# Substitutions in an antibody against YjbR

The target is the YjbR protein from Actinomycetota, possibly just one domain of it. The site spans helix, strand and loop surfaces.

Target sequence: MATAQELYDDLIAEHLTRPEVSVGRMLHADGLKVGGKVYAFFSRDRVVLKLPAARAGELVGEGTAEVVRMGSRQMREWVALREPDEVVWRSLMEEAASYVESLGR

Starting antibody Fv: VH: QVQLQQSGAELAKPGASVNLSCKASGYDFEIHLMHWVKQRPGQGLEWIGYILPLKGYASYNQQFKDKATLTADKSSSTAYMQLSRLTYEDSSVYYCARGKSEEGSSPKRLDVWGTGTTVTVSS VL: DVLMTQIPLSLPVSLGDQASISCRSSQNLLYSNGNNYLEWYLQKPGQSPKLLIYKASNRFSGVPDRFSGSGSGTDFTLKISRVEAEDLGVYYCFQSLHPPLTFGSGTKLEIK

Computed backbone of the complex, before any changes:
Amino acid sequence: MATAQELYDDLIAEHLTRPEVSVGRMLHADGLKVGGKVYAFFSRDRVVLKLPAARAGELVGEGTAEVVRMGSRQMREWVALREPDEVVWRSLMEEAASYVESLGR
Amino acid sequence: QVQLQQSGAELAKPGASVNLSCKASGYDFEIHLMHWVKQRPGQGLEWIGYILPLKGYASYNQQFKDKATLTADKSSSTAYMQLSRLTYEDSSVYYCARGKSEEGSSPKRLDVWGTGTTVTVSS
Amino acid sequence: DVLMTQIPLSLPVSLGDQASISCRSSQNLLYSNGNNYLEWYLQKPGQSPKLLIYKASNRFSGVPDRFSGSGSGTDFTLKISRVEAEDLGVYYCFQSLHPPLTFGSGTKLEIK
């Protein structure tokens, strides 16, 4: 069974085939960027993703993802995935990449 | 200030292997793609593949998958390409080139090139 | 594999002439984000290639404004408005969207 880190690393390789996707250093983790903007990173055995607030709320409500906090503040466009699941992680990481790319600004 | 210094010319016999090096300086080696490109004498350019040094992930042109092996040593900021089972068709100049990872950049545009290493395969 | 066809293969000029180099891709290089992933490189005699143009029309840092790139999809052009001696060498187009990444065959810009 692949660890969460191994799954994330494999998905990095797939994401590098997209134009404009790059790896960047974060304070505590490696991040994936599209157009220079972070859409995913791996921290504390979880992948953390940027998604539209409504979509993030859906995933939290159905138990697929966890809230992300900076101190006491919930980050409404960010969620964390705890359980490694290739199908779920691949789909949501692609969704996050597309979302952040669409913001373009 | 950003520099890619490549190893010196190689002379090898058919069937042998050579290991080419590309030492990077002046930037964060680990997070930028390092590409390798072949140029036969008097010929155009062929893309071999790239490596992400941070993770050791390499992607190859299928034509070179069984010929070239890309590695990186993070501690020395040096990328390597091993060419195996050499034939006369492998006689070429080989370049390393950086794909920069920055906002608004594509890491597949090659913004800094090494000086090239000539490999000559001769019996 | 994406085939990159350059025309002409050799382009003799006088200094001060305008030069135009064509590059055609066998596949669409326009991505859904609106960018064309086509680059131009110049290799001067005895030197490594140098990046000139990226995303079809953007000049790389330090490239004189007499160089311009245009085109979209499968048809691209590099123009040099007034050729100088330092512009002589071989020009390559390069597609950076579809693995394996591929170069055109090259266009040699040389003095008549």

Numbering is sequential along each chain. Antibody residues are marked heavy or light, and all others are the target's. The site runs from a helix bearing Ile12, Ala13 and Leu16, through loop residues Pro19 and Glu20, to a strand bearing Val23 and Arg25.

Nothing here is measured: all structures and binding effects are model predictions. Each candidate is compared with the parent sequence, the best design so far.

## Light Leu101Tyr

Is this candidate predicted to retain less affinity than the parent sequence? No, it holds more, and the substitution is kept. In light CDR3, leucine makes no steady target contact, while the longer tyrosine just reaches Thr17. So faint a contact may not explain the whole gain.

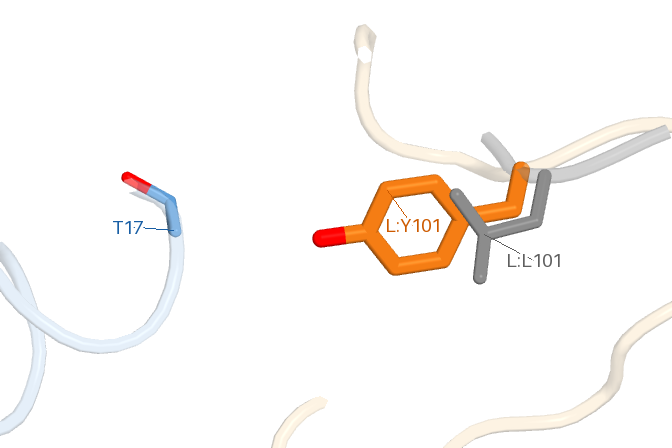
Light Leu101Tyr beside Thr17, with the old side chain gray, the new one orange and target residues blue. Each close-up shows one of several predicted models, with close polar atoms joined by dashes; the discussion ignores those that don't recur across predictions.

## Heavy Leu54Phe + light Tyr31Arg + light Ser32Lys + light Tyr37Arg

Do these substitutions bring stronger predicted binding? No, it weakens sharply, and they are dropped. The antibody cannot be placed reliably. In the parent sequence, both light tyrosines rest on Pro19, and light Tyr37 hydrogen-bonds to Glu20. Aromatic rings suit proline, so losing both may matter, though no substitution is isolated.

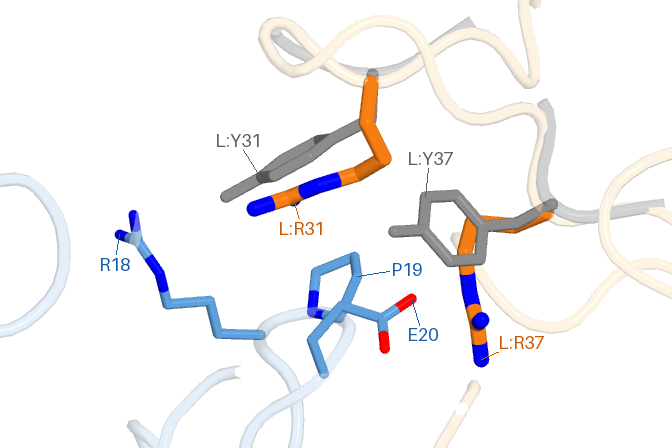
Light Tyr31Arg + light Tyr37Arg near Arg18, Pro19 and Glu20, laid onto the parent sequence's pose.

## Heavy Tyr57Phe + heavy Gly104Gln + heavy Ser106Pro + light Tyr31Met

Is this candidate predicted to bind more strongly? No, it appears weaker and is set aside. Heavy Phe57 shifts from Leu16 toward Asp9 and Ile12, and light Met31 still covers Pro19. Heavy Pro106, which has no amide hydrogen, loses serine's backbone hydrogen bond to Glu20. That could contribute, although light Asn35 gains a bond there.

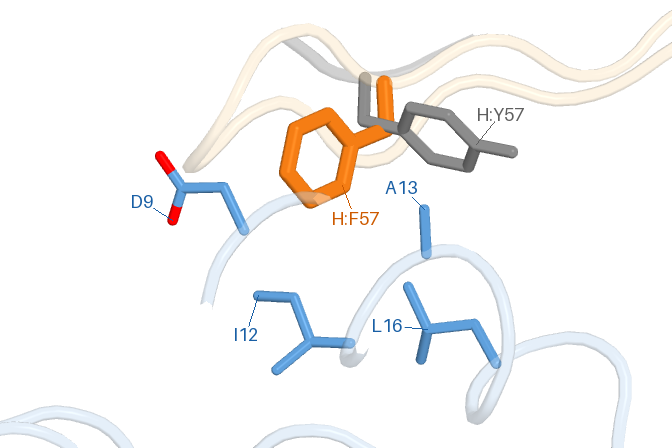
Heavy Tyr57Phe beside Asp9, Ile12, Ala13 and Leu16.

## Heavy Ile31Leu + heavy Ser105Thr + heavy Lys108Tyr + light Pro99Gly

Would these substitutions hurt binding? Yes, they are predicted to, so the parent sequence stays. Heavy Leu31 adds contact with Gly24, heavy Thr105 gains a backbone bond to Glu20, and heavy Tyr108 preserves the bond to Leu16's backbone. However, heavy Leu52 leaves Val23 and heavy Pro107 leaves Val21, perhaps costing more than is gained.

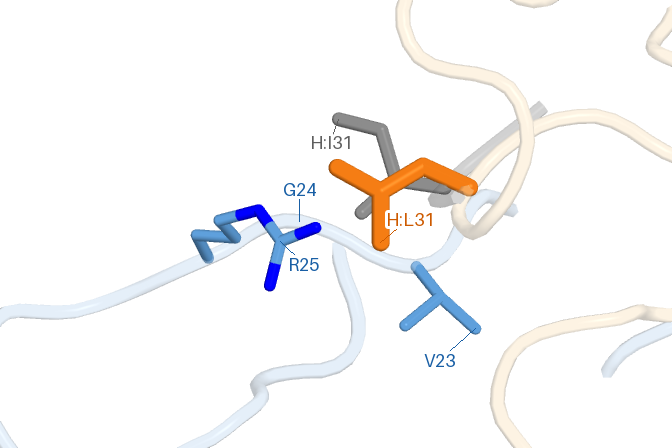
Heavy Ile31Leu beside Val23, Gly24 and Arg25.

## Heavy Tyr57Ile

Does this candidate bind less well in the model? No, it binds better and becomes the parent sequence. In heavy CDR2, tyrosine lies against Ala13 and Leu16, whereas isoleucine sits on Ile12 and Ala13. A compact, branched hydrocarbon probably fits this nonpolar helix face more snugly.

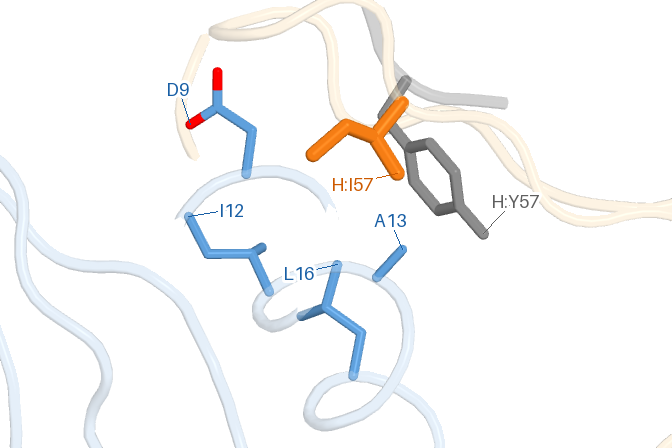
Heavy Tyr57Ile beside Asp9, Ile12, Ala13 and Leu16.

## Heavy Ile57Tyr + heavy Ser101Asp + light Pro99Phe + light Tyr101Leu

Is the antibody expected to become less sticky? Yes, less sticky, and the candidate is discarded. It reverses both earlier gains, giving up their contacts with Ile12 and Thr17, which plausibly explains the decline. Heavy Asp101 also loses a backbone bond to Ser22, while light Phe99 meets Thr17 as proline does.

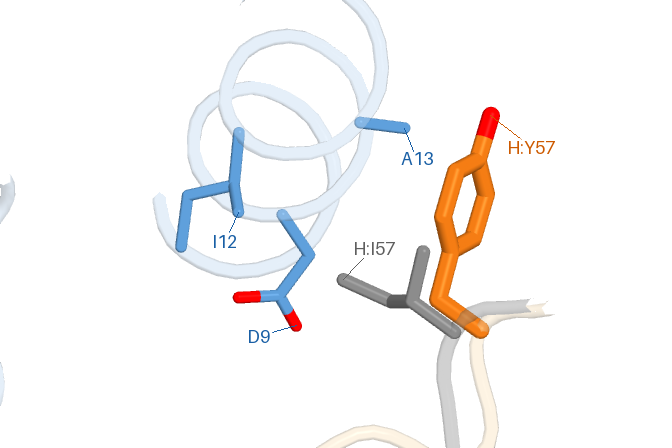
Heavy Ile57Tyr beside Asp9, Ile12 and Ala13.

## Heavy Ser101Gly

Does this candidate retain less predicted affinity? No, about the same, so the parent sequence stands. This CDR3 position loses its backbone bond to Ser22, but heavy Ser106 gains one to Pro19's backbone. The serine side chain seems dispensable.

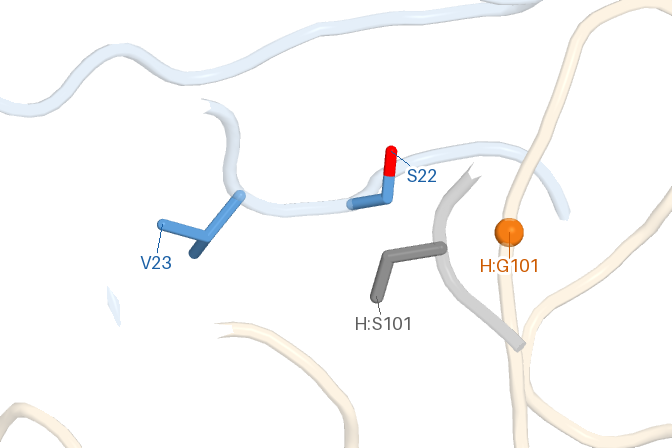
Heavy Ser101Gly beside Ser22 and Val23.

## Light Asn33Asp

Does this substitution strengthen modelled binding? No, binding weakens, and asparagine stays. The neutral amide in light CDR1 sits at the edge of Glu20 and Glu101. Aspartate is nearly the same shape but puts a negative charge beside both, so repulsion is the likely cause.

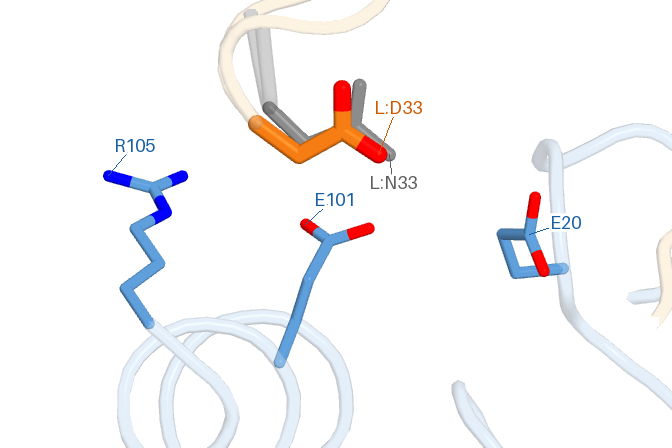
Light Asn33Asp near Glu20, Glu101 and Arg105.

## Heavy Tyr50Phe + heavy Leu52Lys + heavy Leu54Phe + heavy Ile57Leu

Is this candidate predicted to bind more tightly? No, it appears weaker and is not kept. CDR2 gains contacts: heavy Phe50 presses on Leu16 and Thr17, heavy Lys52 bonds to Val23's backbone, and heavy Phe54 spreads onto Val23 and Arg25. But heavy Leu57 leaves Ala13, and Arg25 loses both its salt bridge with heavy Asp28 and its packing with heavy Ile31. Those losses may outweigh the additions.

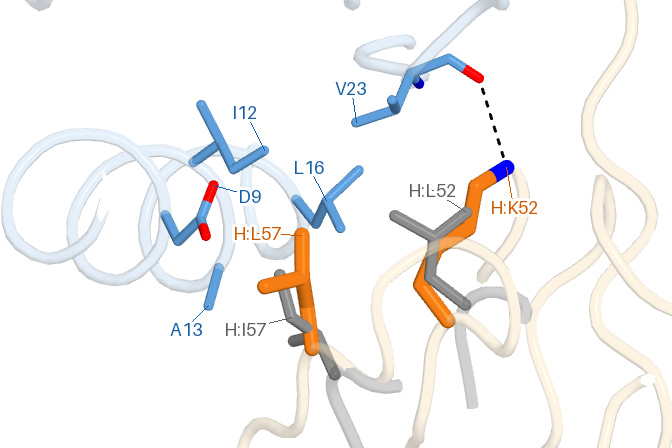
Heavy Ile57Leu + heavy Leu52Lys near Asp9, Ile12, Ala13, Leu16 and Val23.

## Heavy Glu103Asp

Would this substitution hurt binding? No, the model expects no real effect, and glutamate remains. The shorter aspartate keeps the charge but only grazes Gly36, against which glutamate packs. That contact apparently contributes little.

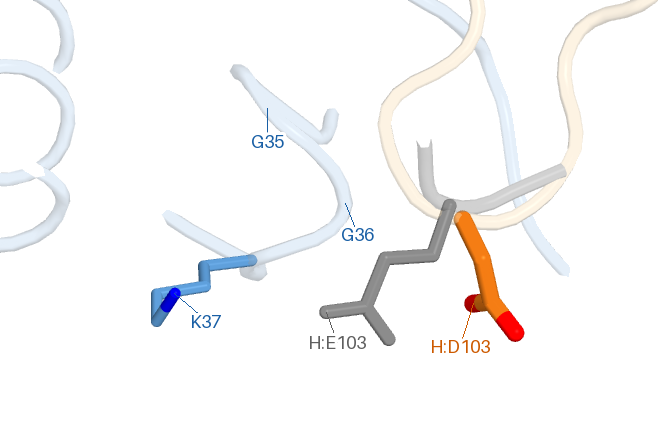
Heavy Glu103Asp near Gly35, Gly36 and Lys37.

## Heavy Ile31Leu

Is this candidate predicted to bind less well? No, just as well, and the parent sequence is unchanged. Leucine in heavy CDR1 trades Val23 for Gly24 while staying against Arg25. Either isomer seems adequate, so the earlier decline involving this substitution probably depends on its companions.

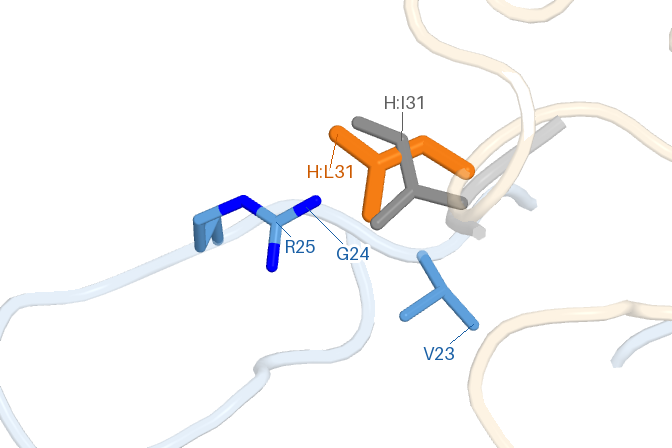
Heavy Ile31Leu beside Val23, Gly24 and Arg25.

## Heavy Leu52Phe + heavy Ser101Glu + heavy Ser106Thr + light Tyr101Leu

Does the antibody become less sticky in the model? Yes, it does, and these substitutions are dropped. Heavy Phe52 adds Ile12 to its Leu16 and Val23 contacts, and heavy Thr106 only skims Pro19 and Glu20. Heavy Glu101 loses the backbone bond to Ser22, and light Leu101 undoes an earlier gain. That reversal is a reasonable suspect, though it is not isolated here.

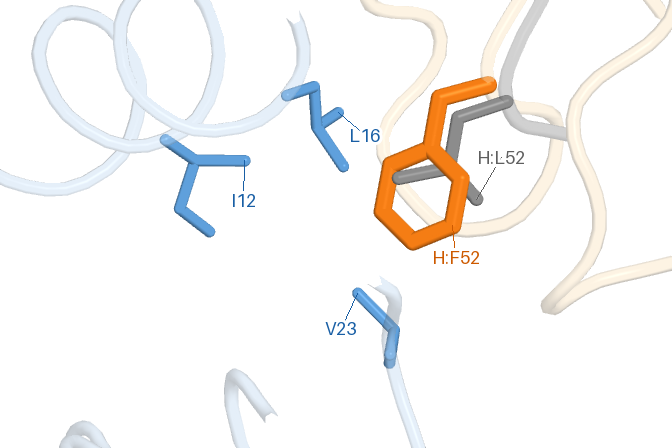
Heavy Leu52Phe beside Ile12, Leu16 and Val23.

## Heavy Leu33Trp

Does this candidate retain less predicted affinity? Yes, far less, so leucine stays. Leucine in heavy CDR1 only brushes Leu16. Tryptophan presses on Leu16 and Ser22, while heavy Pro107 loses Val21 and Ser22. The bulky ring probably crowds CDR3 away from the strand.

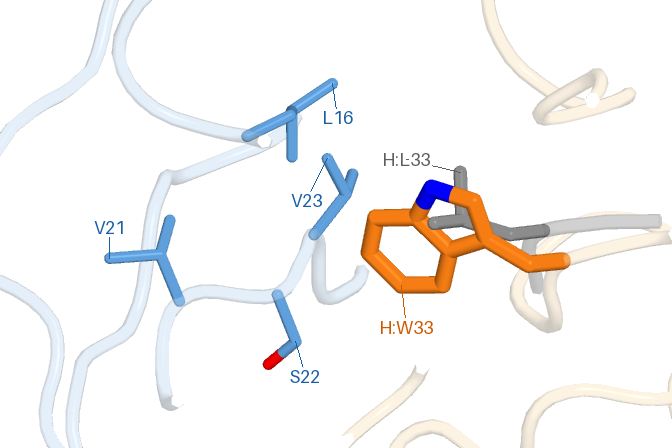
Heavy Leu33Trp near Leu16, Val21, Ser22 and Val23.

## Heavy Glu30Thr + heavy Gly56Asp + heavy Ser101Gly + heavy Ser106Asn

Do these substitutions bring stronger predicted binding? Yes, and all four are carried forward. Heavy Asn106 packs against Glu20 and bonds to its backbone, where serine makes only slight contact, and light Asn35 also gains a bond to Glu20. Heavy Thr30 replaces a salt bridge to Arg25 with a hydrogen bond. Heavy Gly101 keeps the backbone bond to Ser22 here, and heavy Asp56 has no steady target contact. A better hold on Glu20 may explain the gain, but the credit belongs to the set.

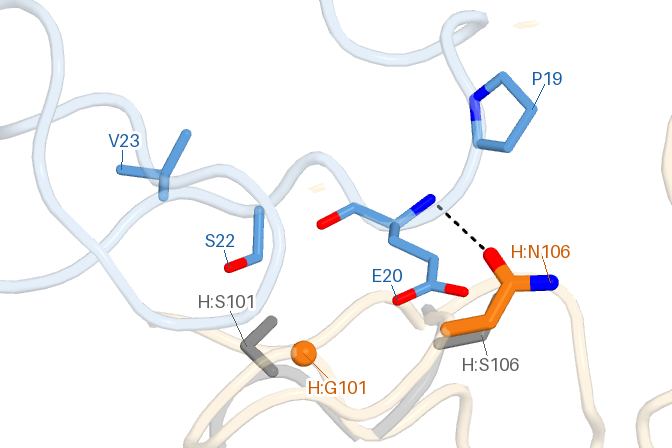
Heavy Ser106Asn + heavy Ser101Gly near Pro19, Glu20, Ser22 and Val23.

## Light Ser32Ile

Is this candidate predicted to bind more strongly? No, it appears comparable and is not adopted. Serine has no steady target contact, and isoleucine merely grazes Arg105. This peripheral position seems to offer little surface to bury.

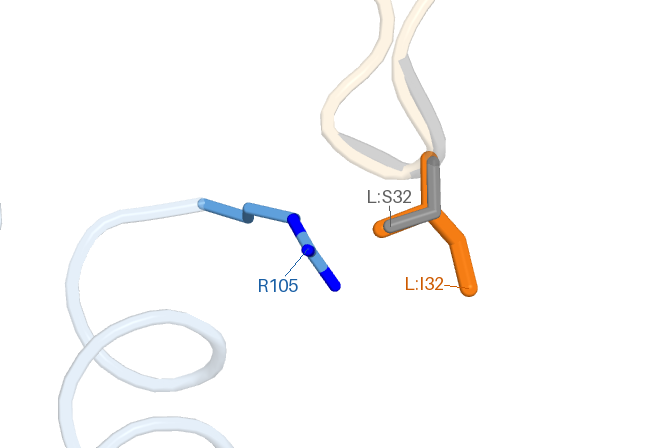
Light Ser32Ile beside Arg105.

## Heavy Thr30Ser + heavy Leu52Lys + light Tyr31Arg + light Gly34Pro

Would these substitutions hurt binding? Yes, they are predicted to hurt badly, and the parent sequence stays. No dependable pose emerges. The replaced residues contact Arg25, Leu16, Val23 and Pro19, and proline may also distort light CDR1. Both candidates lacking a pose contain light Tyr31Arg, which suggests, without isolating it, that arginine is a poor substitute for the ring on Pro19.

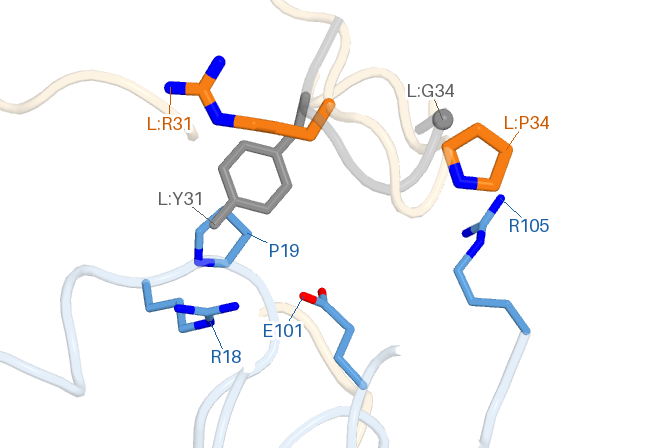
Light Tyr31Arg + light Gly34Pro near Arg18, Pro19, Glu101 and Arg105, laid onto the parent sequence's pose.

## What the predictions favor

The best design carries heavy Glu30Thr + heavy Gly56Asp + heavy Tyr57Ile + heavy Ser101Gly + heavy Ser106Asn + light Leu101Tyr. It is predicted to bind far better than the start, with a confidently modelled interface.

Final sequence: VH: QVQLQQSGAELAKPGASVNLSCKASGYDFTIHLMHWVKQRPGQGLEWIGYILPLKDIASYNQQFKDKATLTADKSSSTAYMQLSRLTYEDSSVYYCARGKGEEGSNPKRLDVWGTGTTVTVSS VL: DVLMTQIPLSLPVSLGDQASISCRSSQNLLYSNGNNYLEWYLQKPGQSPKLLIYKASNRFSGVPDRFSGSGSGTDFTLKISRVEAEDLGVYYCFQSLHPPYTFGSGTKLEIK

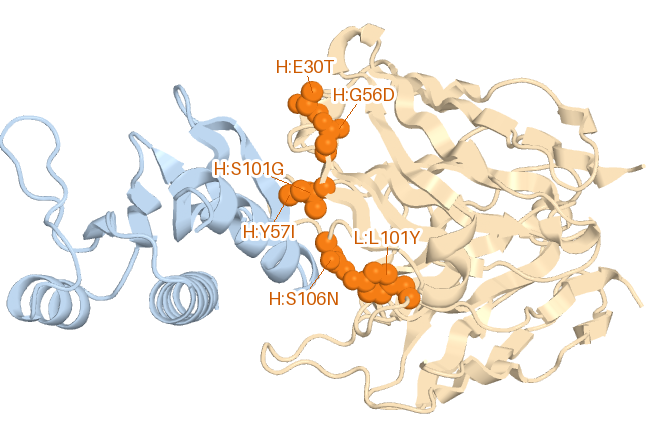
The final complex, with the target pale blue, the antibody pale orange and side chains that differ from the start as orange spheres.

On the nonpolar surface, the predictions favor moderately sized hydrocarbons: heavy Ile57 on Ile12 and Ala13, heavy Leu52 on Leu16 and Val23, and isoleucine or leucine at heavy 31 against Arg25. They also favor tyrosine at light 101, near Thr17.

At the loop, they favor light Tyr31 and light Tyr37 over Pro19, with Glu20 held by hydrogen bonds from light Tyr37, light Asn35 and heavy Asn106 and a salt bridge from light Lys55. Complementary charges persist elsewhere, pairing heavy Asp28 with Arg25 and heavy Lys55 with Asp9 and Asp30.

They disfavor tryptophan at heavy 33 and negative charge at light 33. Less certainly, they disfavor arginine at light 31 and acidic side chains at heavy 101, both seen only in combinations. Added contacts are not expected to help when they displace established ones.